The target was an OB-fold nucleic acid binding domain-containing protein from Streptacidiphilus.

Target sequence: MSGDLATETVADLVASGRIAGEAQISGTVTSIDARRNKAENEWAIVALDDGTGVIEVLAFPKNWTAIKPHLQVGKVATLTGRLNHNSRTGRLELYATGLVPTAP

Starting minibinder: MISRREARRNRRTLRIIVSLYKRGVITSARATDLTAEMAVAIAAKYGKDSKALQGFQEAFVELMNEPD

The predicted pose of the binder on its target:
Amino acid sequence: MSGDLATETVADLVASGRIAGEAQISGTVTSIDARRNKAENEWAIVALDDGTGVIEVLAFPKNWTAIKPHLQVGKVATLTGRLNHNSRTGRLELYATGLVPTAP
Amino acid sequence: MISRREARRNRRTLRIIVSLYKRGVITSARATDLTAEMAVAIAAKYGKDSKALQGFQEAFVELMNEPD
Repeated sequence: MSGDLATETVADLVASGRIAGEAQISGTVTSIDARRNKAENEWAIVALDDGTGVIEVLAFPKNWTAIKPHLQVGKVATLTGRLNHNSRTGRLELYATGLVPTAP
Repeated sequence: MISRREARRNRRTLRIIVSLYKRGVITSARATDLTAEMAVAIAAKYGKDSKALQGFQEAFVELMNEPD
């Protein structure tokens, strides 16, 4: 199922023209922009740079709670989720659904 | 252009999916798959740069951030 995805590069995803579907991306976390909703639940926009490009990853509250302990700016992370083409920005995004643990 | 009726139906369906996820009835992966299927269908019908898809995606973000 989704846990056996092959890692894809940002450049390949962009070139493919995909705007939806499942993807797995591995890259360096360059920023974490943590935010709160009206109920004070934390969520985040995470930037991943895999050397071929940068993708923004949206981690909504329940997913963010699970992912947050495993992320650190400057470290490599492997995230799974669903692609989204953000029509407002024109950029590809990933709606994170999980994380593949990486060895230290 | 997407009709107001269709747009409201899409948002209602999306709200149901998100609610099921937040209540633990379906997994995060399942909720995301269902949402992505809707997004693909909207993009196929109205275009990937359409207001219809933009509105749907914005509704998803809003709903995922709402408390239950």

All structures and binding effects described here were predicted by a computer model, not measured.

The first mutant of the binder, Gly24Ala + Ala43Leu, was predicted to diminish binding. It replaced a flexible loop glycine and enlarged a side chain in helix 2. Neither it nor the starting design could be placed reliably on the target, so no contacts explained the result.

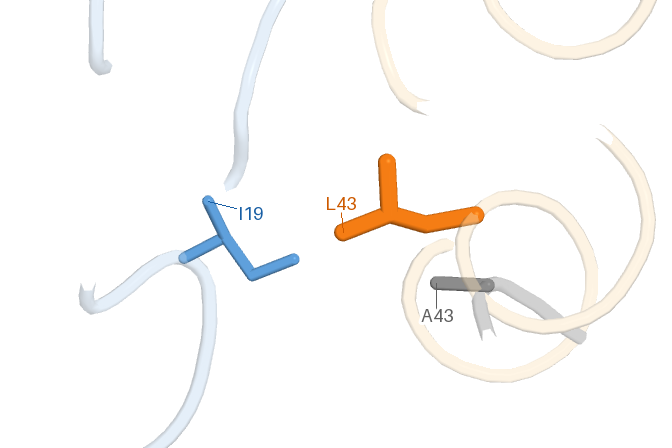
Ala43Leu is shown with target Ile19, with the old side chain in gray, the new one in orange and the target in blue. In every panel, a dashed line is a polar contact in that particular model; some don't hold up in repeat predictions, and the text doesn't count them.

Lys48Ile + Asn65Asp was also expected to hurt. Removing a positive charge from a loop and adding a negative one to helix 3 left the binder's position unresolved.

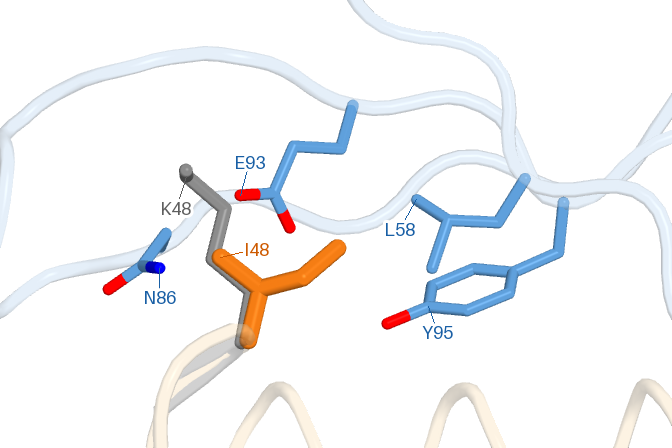
Lys48Ile is shown with target Leu58, Asn86, Glu93 and Tyr95, with the old binder laid onto the new pose.

With Gln57Leu, computed binding went down. A helix 3 amide capable of hydrogen bonding became a hydrophobic side chain, but neither version had a dependable pose from which to identify partners.

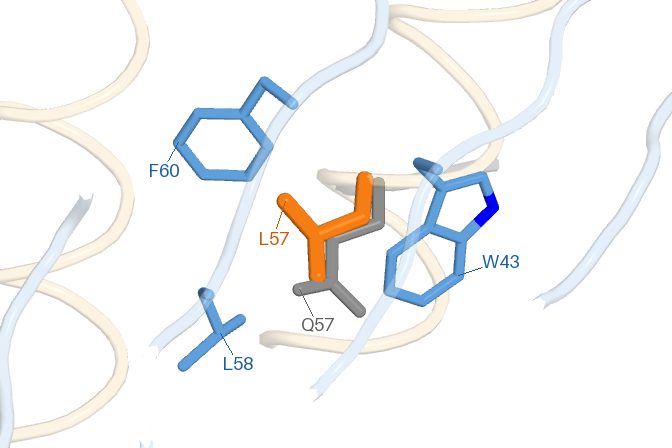
Gln57Leu appears with target Trp43, Leu58 and Phe60, with the old binder laid onto the new pose.

The predicted effect of Tyr21Thr + Asp33Gln was negative. Helix 1 lost an aromatic ring, helix 2 lost a charge, and the docking stayed uncertain. The starting design remained the baseline.

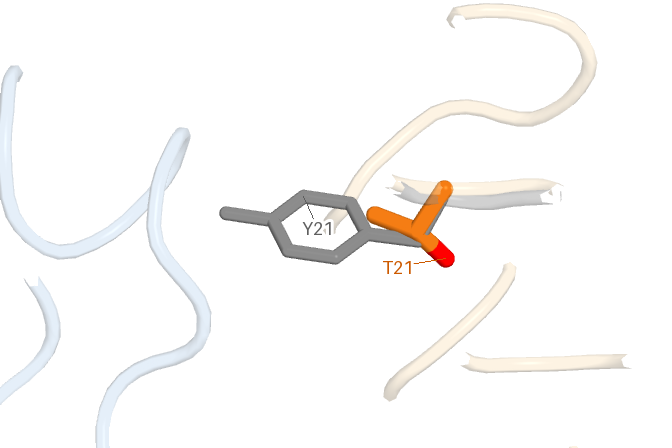
Tyr21Thr is shown with the old binder laid onto the new pose and no target residue close enough to draw.

Glu58Leu was predicted to boost binding and became the new baseline. The binder now took up a defined position, yet the new leucine in helix 3 made no consistent contact with the target. Its own interactions therefore did not explain the gain.

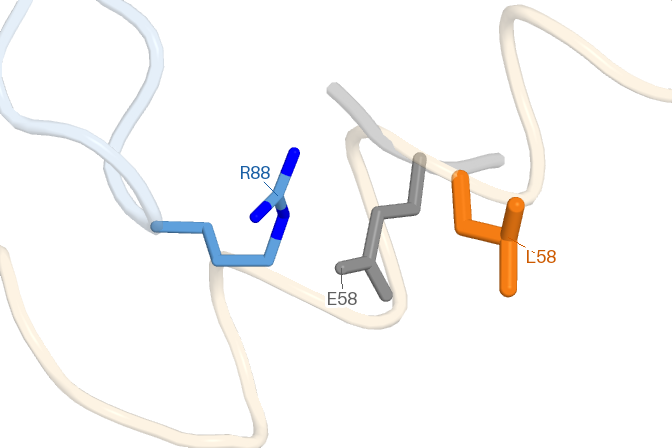
Glu58Leu is shown with target Arg88.

Lys22Ile + Arg23Lys sent computed binding sharply down. In helix 1 of the baseline, Lys22 had a backbone hydrogen bond with target Lys62, which binder Arg23 also grazed. The mutant could no longer be placed reliably. Isoleucine's branched side chain may have suited the helix poorly, though either mutation could have been responsible.

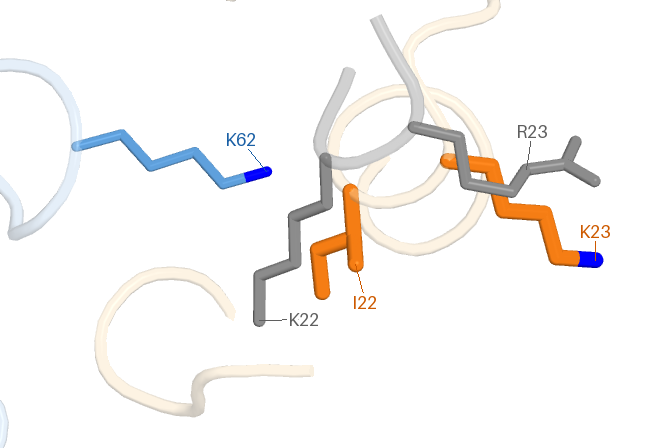
Lys22Ile and Arg23Lys are shown with target Lys62.

Arg23Tyr + Lys48Leu was expected to hurt considerably. The binder's Arg23 and Lys48 had only brushed target Lys62 and Ser87, respectively, but replacing both with uncharged, more hydrophobic residues left no clear pose. Such light contacts did little to explain so large a drop.

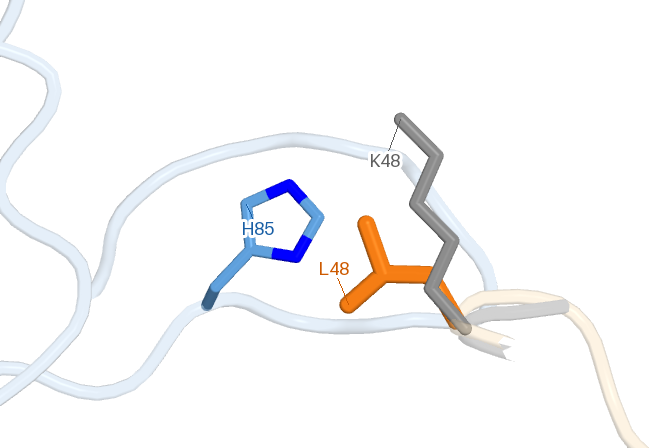
Lys48Leu appears with target His85, with the mutant laid onto the earlier design's pose.

For Ala36Gly + Pro67Gly, the predicted effect was positive, and both mutations were carried forward. In helix 2, Gly36 kept alanine's faint contact with target Ala20 and also grazed target Arg82. Near the binder's end, Pro67 had rested against target Ala39, whereas Gly67 only skimmed target Asn37, Ala39 and Asn41.

Elsewhere, binder Ser28, Val40 and Lys48 gained packing against target Thr97, Ile19 and His85, respectively. Binder Lys22 lost its hydrogen bond, and Asp33 lost its packing and salt bridge with target Arg82. The smaller residues may have let the binder settle differently, but their effects could not be separated.

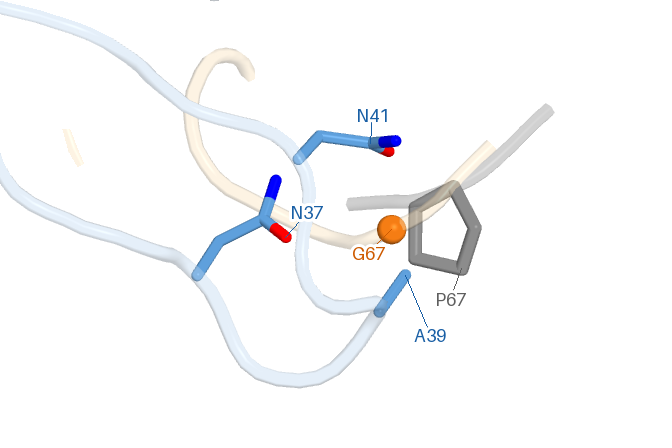
Pro67Gly is shown with target Asn37, Ala39 and Asn41.

Lys48Asn + Met64Tyr was predicted to diminish binding greatly. Binder Lys48 had lain against target Ile19 and His85 and made a backbone hydrogen bond with target Ser87, while Met64 in helix 3 had leaned on target Phe60. The mutant had no reliable pose. Asparagine may have been too short to replace lysine's packing, or tyrosine too bulky and rigid to stand in for methionine.

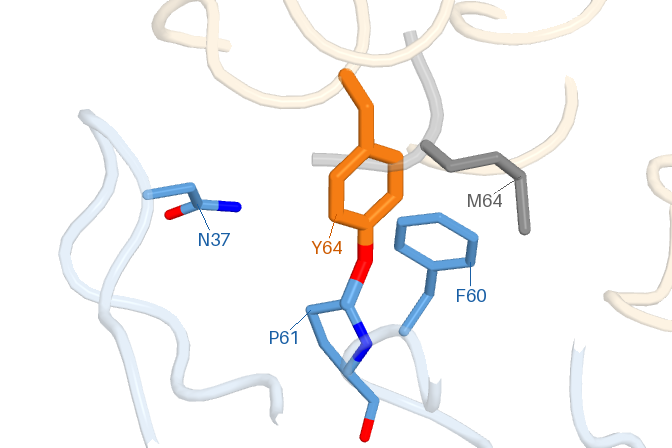
Met64Tyr is shown with target Asn37, Phe60 and Pro61.

With Thr32Phe + Leu58Glu, computed binding went up substantially, making this the new baseline. Thr32 in helix 2 had packed only against target Arg82, whereas Phe32 reached target Phe60, Arg82, Tyr95 and Thr97. Position 58 returned to its original glutamate, which lightly touched target Arg88. Binder Asp33 regained its packing and salt bridge with target Arg82. Meanwhile, binder Tyr21 lost a hydrogen bond to target Asn63, and Ser28 and Lys48 stopped packing against target Thr97 and Ile19, respectively.

A phenyl ring suits a patch made of aromatic rings and the flat face of an arginine. That made Phe32 a plausible source of the gain, although it was never tested alone.

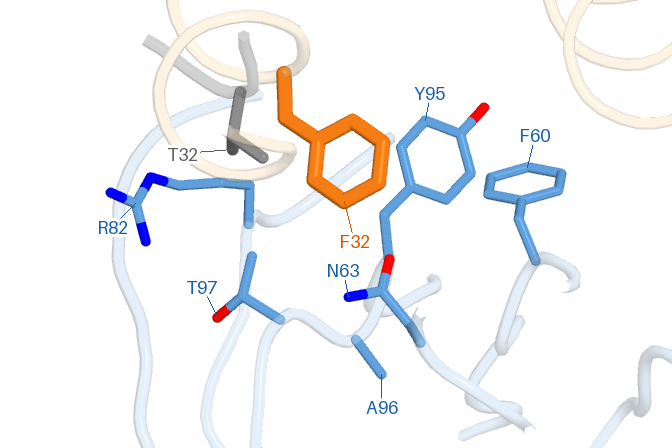
Thr32Phe is shown with target Phe60, Asn63, Arg82, Tyr95, Ala96 and Thr97.

Ser28Gln + Phe32Tyr had a negative predicted effect. Gln28 kept serine's hydrogen bond to target Asn63 and added packing against target Thr97. Tyr32 retained the ring's contacts, packed against target Ala96 and made backbone-mediated hydrogen bonds with target Arg82 and Ala96. Binder Thr35 also gained a hydrogen bond to target Arg82, and binder Lys48 and Phe60 gained packing.

However, binder Asp33 lost its salt bridge and packing with target Arg82. That loss, or the cost of taking polar groups out of water, may have outweighed the additions.

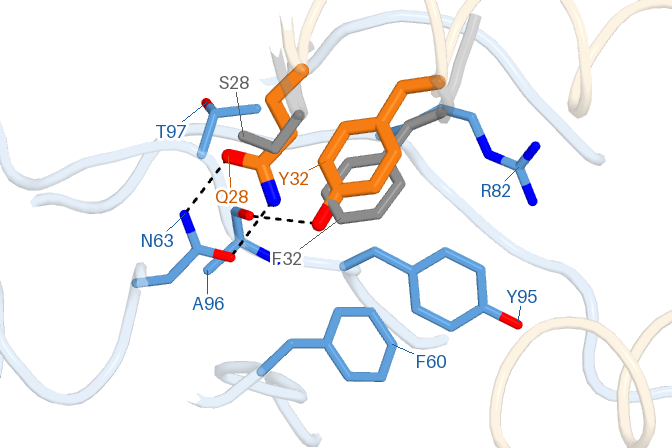
Ser28Gln and Phe32Tyr are shown with target Phe60, Asn63, Arg82, Tyr95, Ala96 and Thr97.

Tyr21Asp + Lys22Arg left computed binding essentially unchanged, and the baseline stood. Tyr21 had packed against target Lys62, whereas Asp21 engaged it through a salt bridge and a backbone hydrogen bond. Binder Lys22 had its own backbone bond to that lysine again in this baseline, but Arg22 made no lasting contact. One way of holding the target lysine seemed to have replaced another, and new packing between binder Phe60 and target Phe60 brought no net predicted benefit.

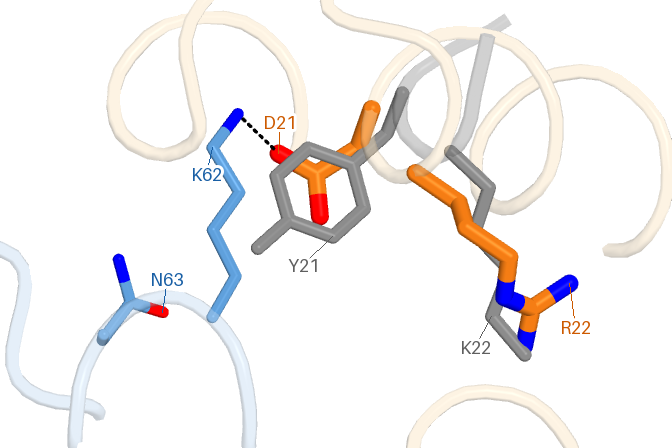
Tyr21Asp and Lys22Arg are shown with target Lys62 and Asn63.

Gly36Val was expected to hurt badly. Glycine had just grazed target Ala20, but valine packed against target Phe60 in a shifted pose. Binder Lys48 and Asp49 lost hydrogen bonds with target His85, and binder Gln57 lost its bond to target Asn84. This spot on helix 2 probably had little room for a side chain, a reading consistent with the earlier gain when Ala36Gly arrived alongside Pro67Gly.

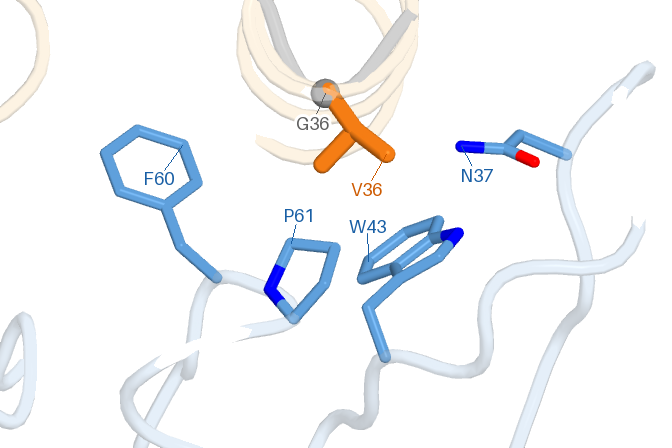
Gly36Val appears with target Asn37, Trp43, Phe60 and Pro61, with the old binder laid onto the new pose.

The predicted effect of Lys48Arg + Ser50Asn was neutral, and neither mutation was kept. Arg48 preserved the packing against target His85 and the backbone hydrogen bonds with target His85 and Ser87, adding a bond to the backbone of target Gly17. Asn50 maintained serine's backbone bond with target Ser87. The loop probably tolerated these similar side chains because much of its contact ran through the main chain.

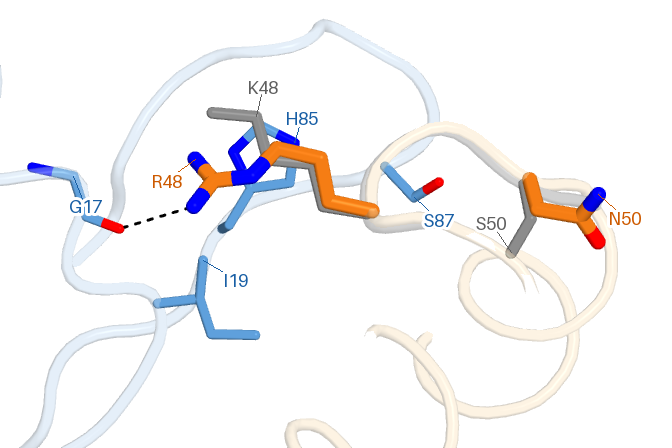
Lys48Arg and Ser50Asn are shown with target Gly17, Ile19, His85 and Ser87.

Computed binding fell steeply with Val40Trp + Gln57Trp. Val40 in helix 2 had sat against target Ile19, while Gln57 in helix 3 had hydrogen bonded to target Asn84 and the backbone of target His85 and Ser87. With both tryptophans present, the binder found no dependable position. Either large ring could have crowded the interface, and tryptophan cannot reproduce glutamine's mix of hydrogen bond donor and acceptor.

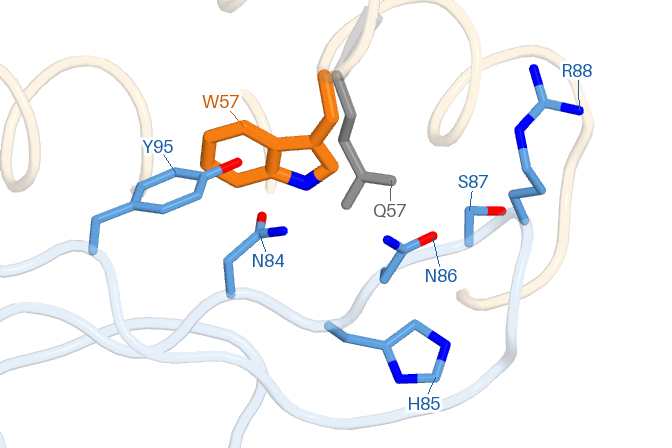
Gln57Trp appears with target Asn84, His85, Asn86, Ser87, Arg88 and Tyr95, with the mutant laid onto the earlier design's pose.

Ala29Val + Phe60Arg had a strongly negative predicted effect. Ala29 in helix 2 had only brushed target Arg82 and Thr97, while valine packed against that threonine. In helix 3, Arg60 lay against target Tyr95, as phenylalanine had. Binder Gln54 gained packing against target Ser87, but binder Ser50 lost its hydrogen bond to that serine and Leu53 its packing there. Binder Gln57 also lost its bond to the backbone of target His85. Extra bulk at position 29 or a new charge at position 60 may have disturbed the fit.

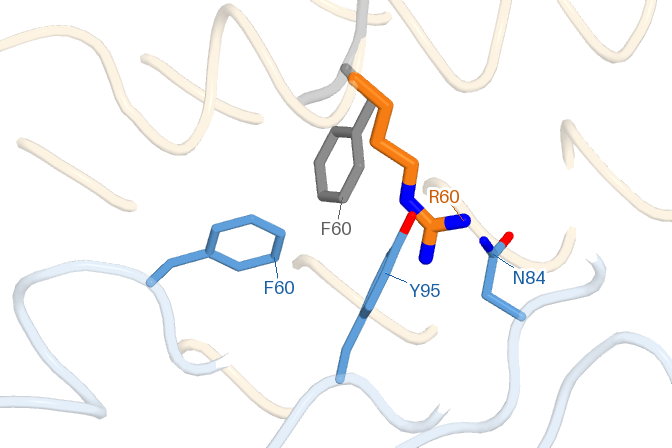
Binder Phe60Arg is shown with target Phe60, Asn84 and Tyr95.

Ala29Leu was predicted to diminish binding markedly. Leucine packed against target Thr97, and binder Phe60 gained packing against target Phe60, so the contacts alone did not explain the drop. Together with the valine-containing mutant, the result suggested that position 29 needed to stay small, perhaps to let helix 2 lie close to the target.

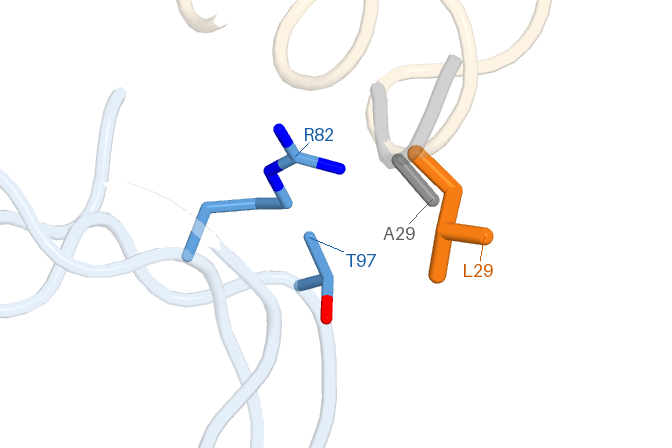
Ala29Leu is shown with target Arg82 and Thr97.

The best design overall was the baseline produced by Thr32Phe + Leu58Glu, with far better predicted binding than the start. Because position 58 had reverted, its net changes were Thr32Phe + Ala36Gly + Pro67Gly.

Final sequence: MISRREARRNRRTLRIIVSLYKRGVITSARAFDLTGEMAVAIAAKYGKDSKALQGFQEAFVELMNEGD

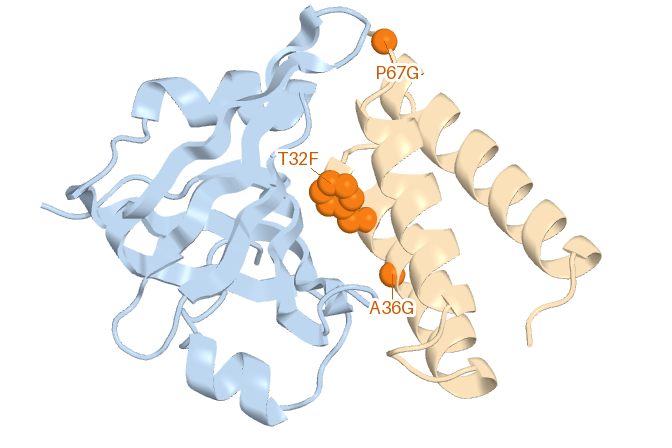
The final complex is shown with the target in pale blue, the binder in pale orange and the side chains that differ from the start as orange spheres.

For this target, the predictions favored a binder that covered the aromatic patch around target Phe60 and Tyr95 with hydrophobic side chains. Binder Phe32 did so from helix 2, joined by Phe60, Val61 and Met64 from helix 3. Beside it, the acidic binder Asp33 paired with target Arg82. Binder Val40 supplied compact packing against target Ile19, and binder Asn65 met target Asn37, Trp43 and Phe60.

The favored design also offered polar partners to the target stretch from Asn84 to Ser87, through the amide of binder Gln57 and the loop at positions 48 to 50. A long, positively charged lysine or arginine suited position 48, though other residues there were only tried alongside second mutations. Binder Leu53 and Gln54 packed against target Ser87 and Arg88, while binder positions 21, 22 and 28 engaged target Lys62 and Asn63.

The predictions most clearly disfavored added bulk at binder positions 29 and 36, where alanine and glycine fared best. Paired mutations also cautioned against tyrosine at 32 or 64, tryptophan at 40 or 57, arginine at 60, and more hydrophobic residues at 22 or 23. Extra contacts did not by themselves improve computed binding, particularly when they came at the expense of the salt bridge to target Arg82 or the hydrogen bonds around target His85.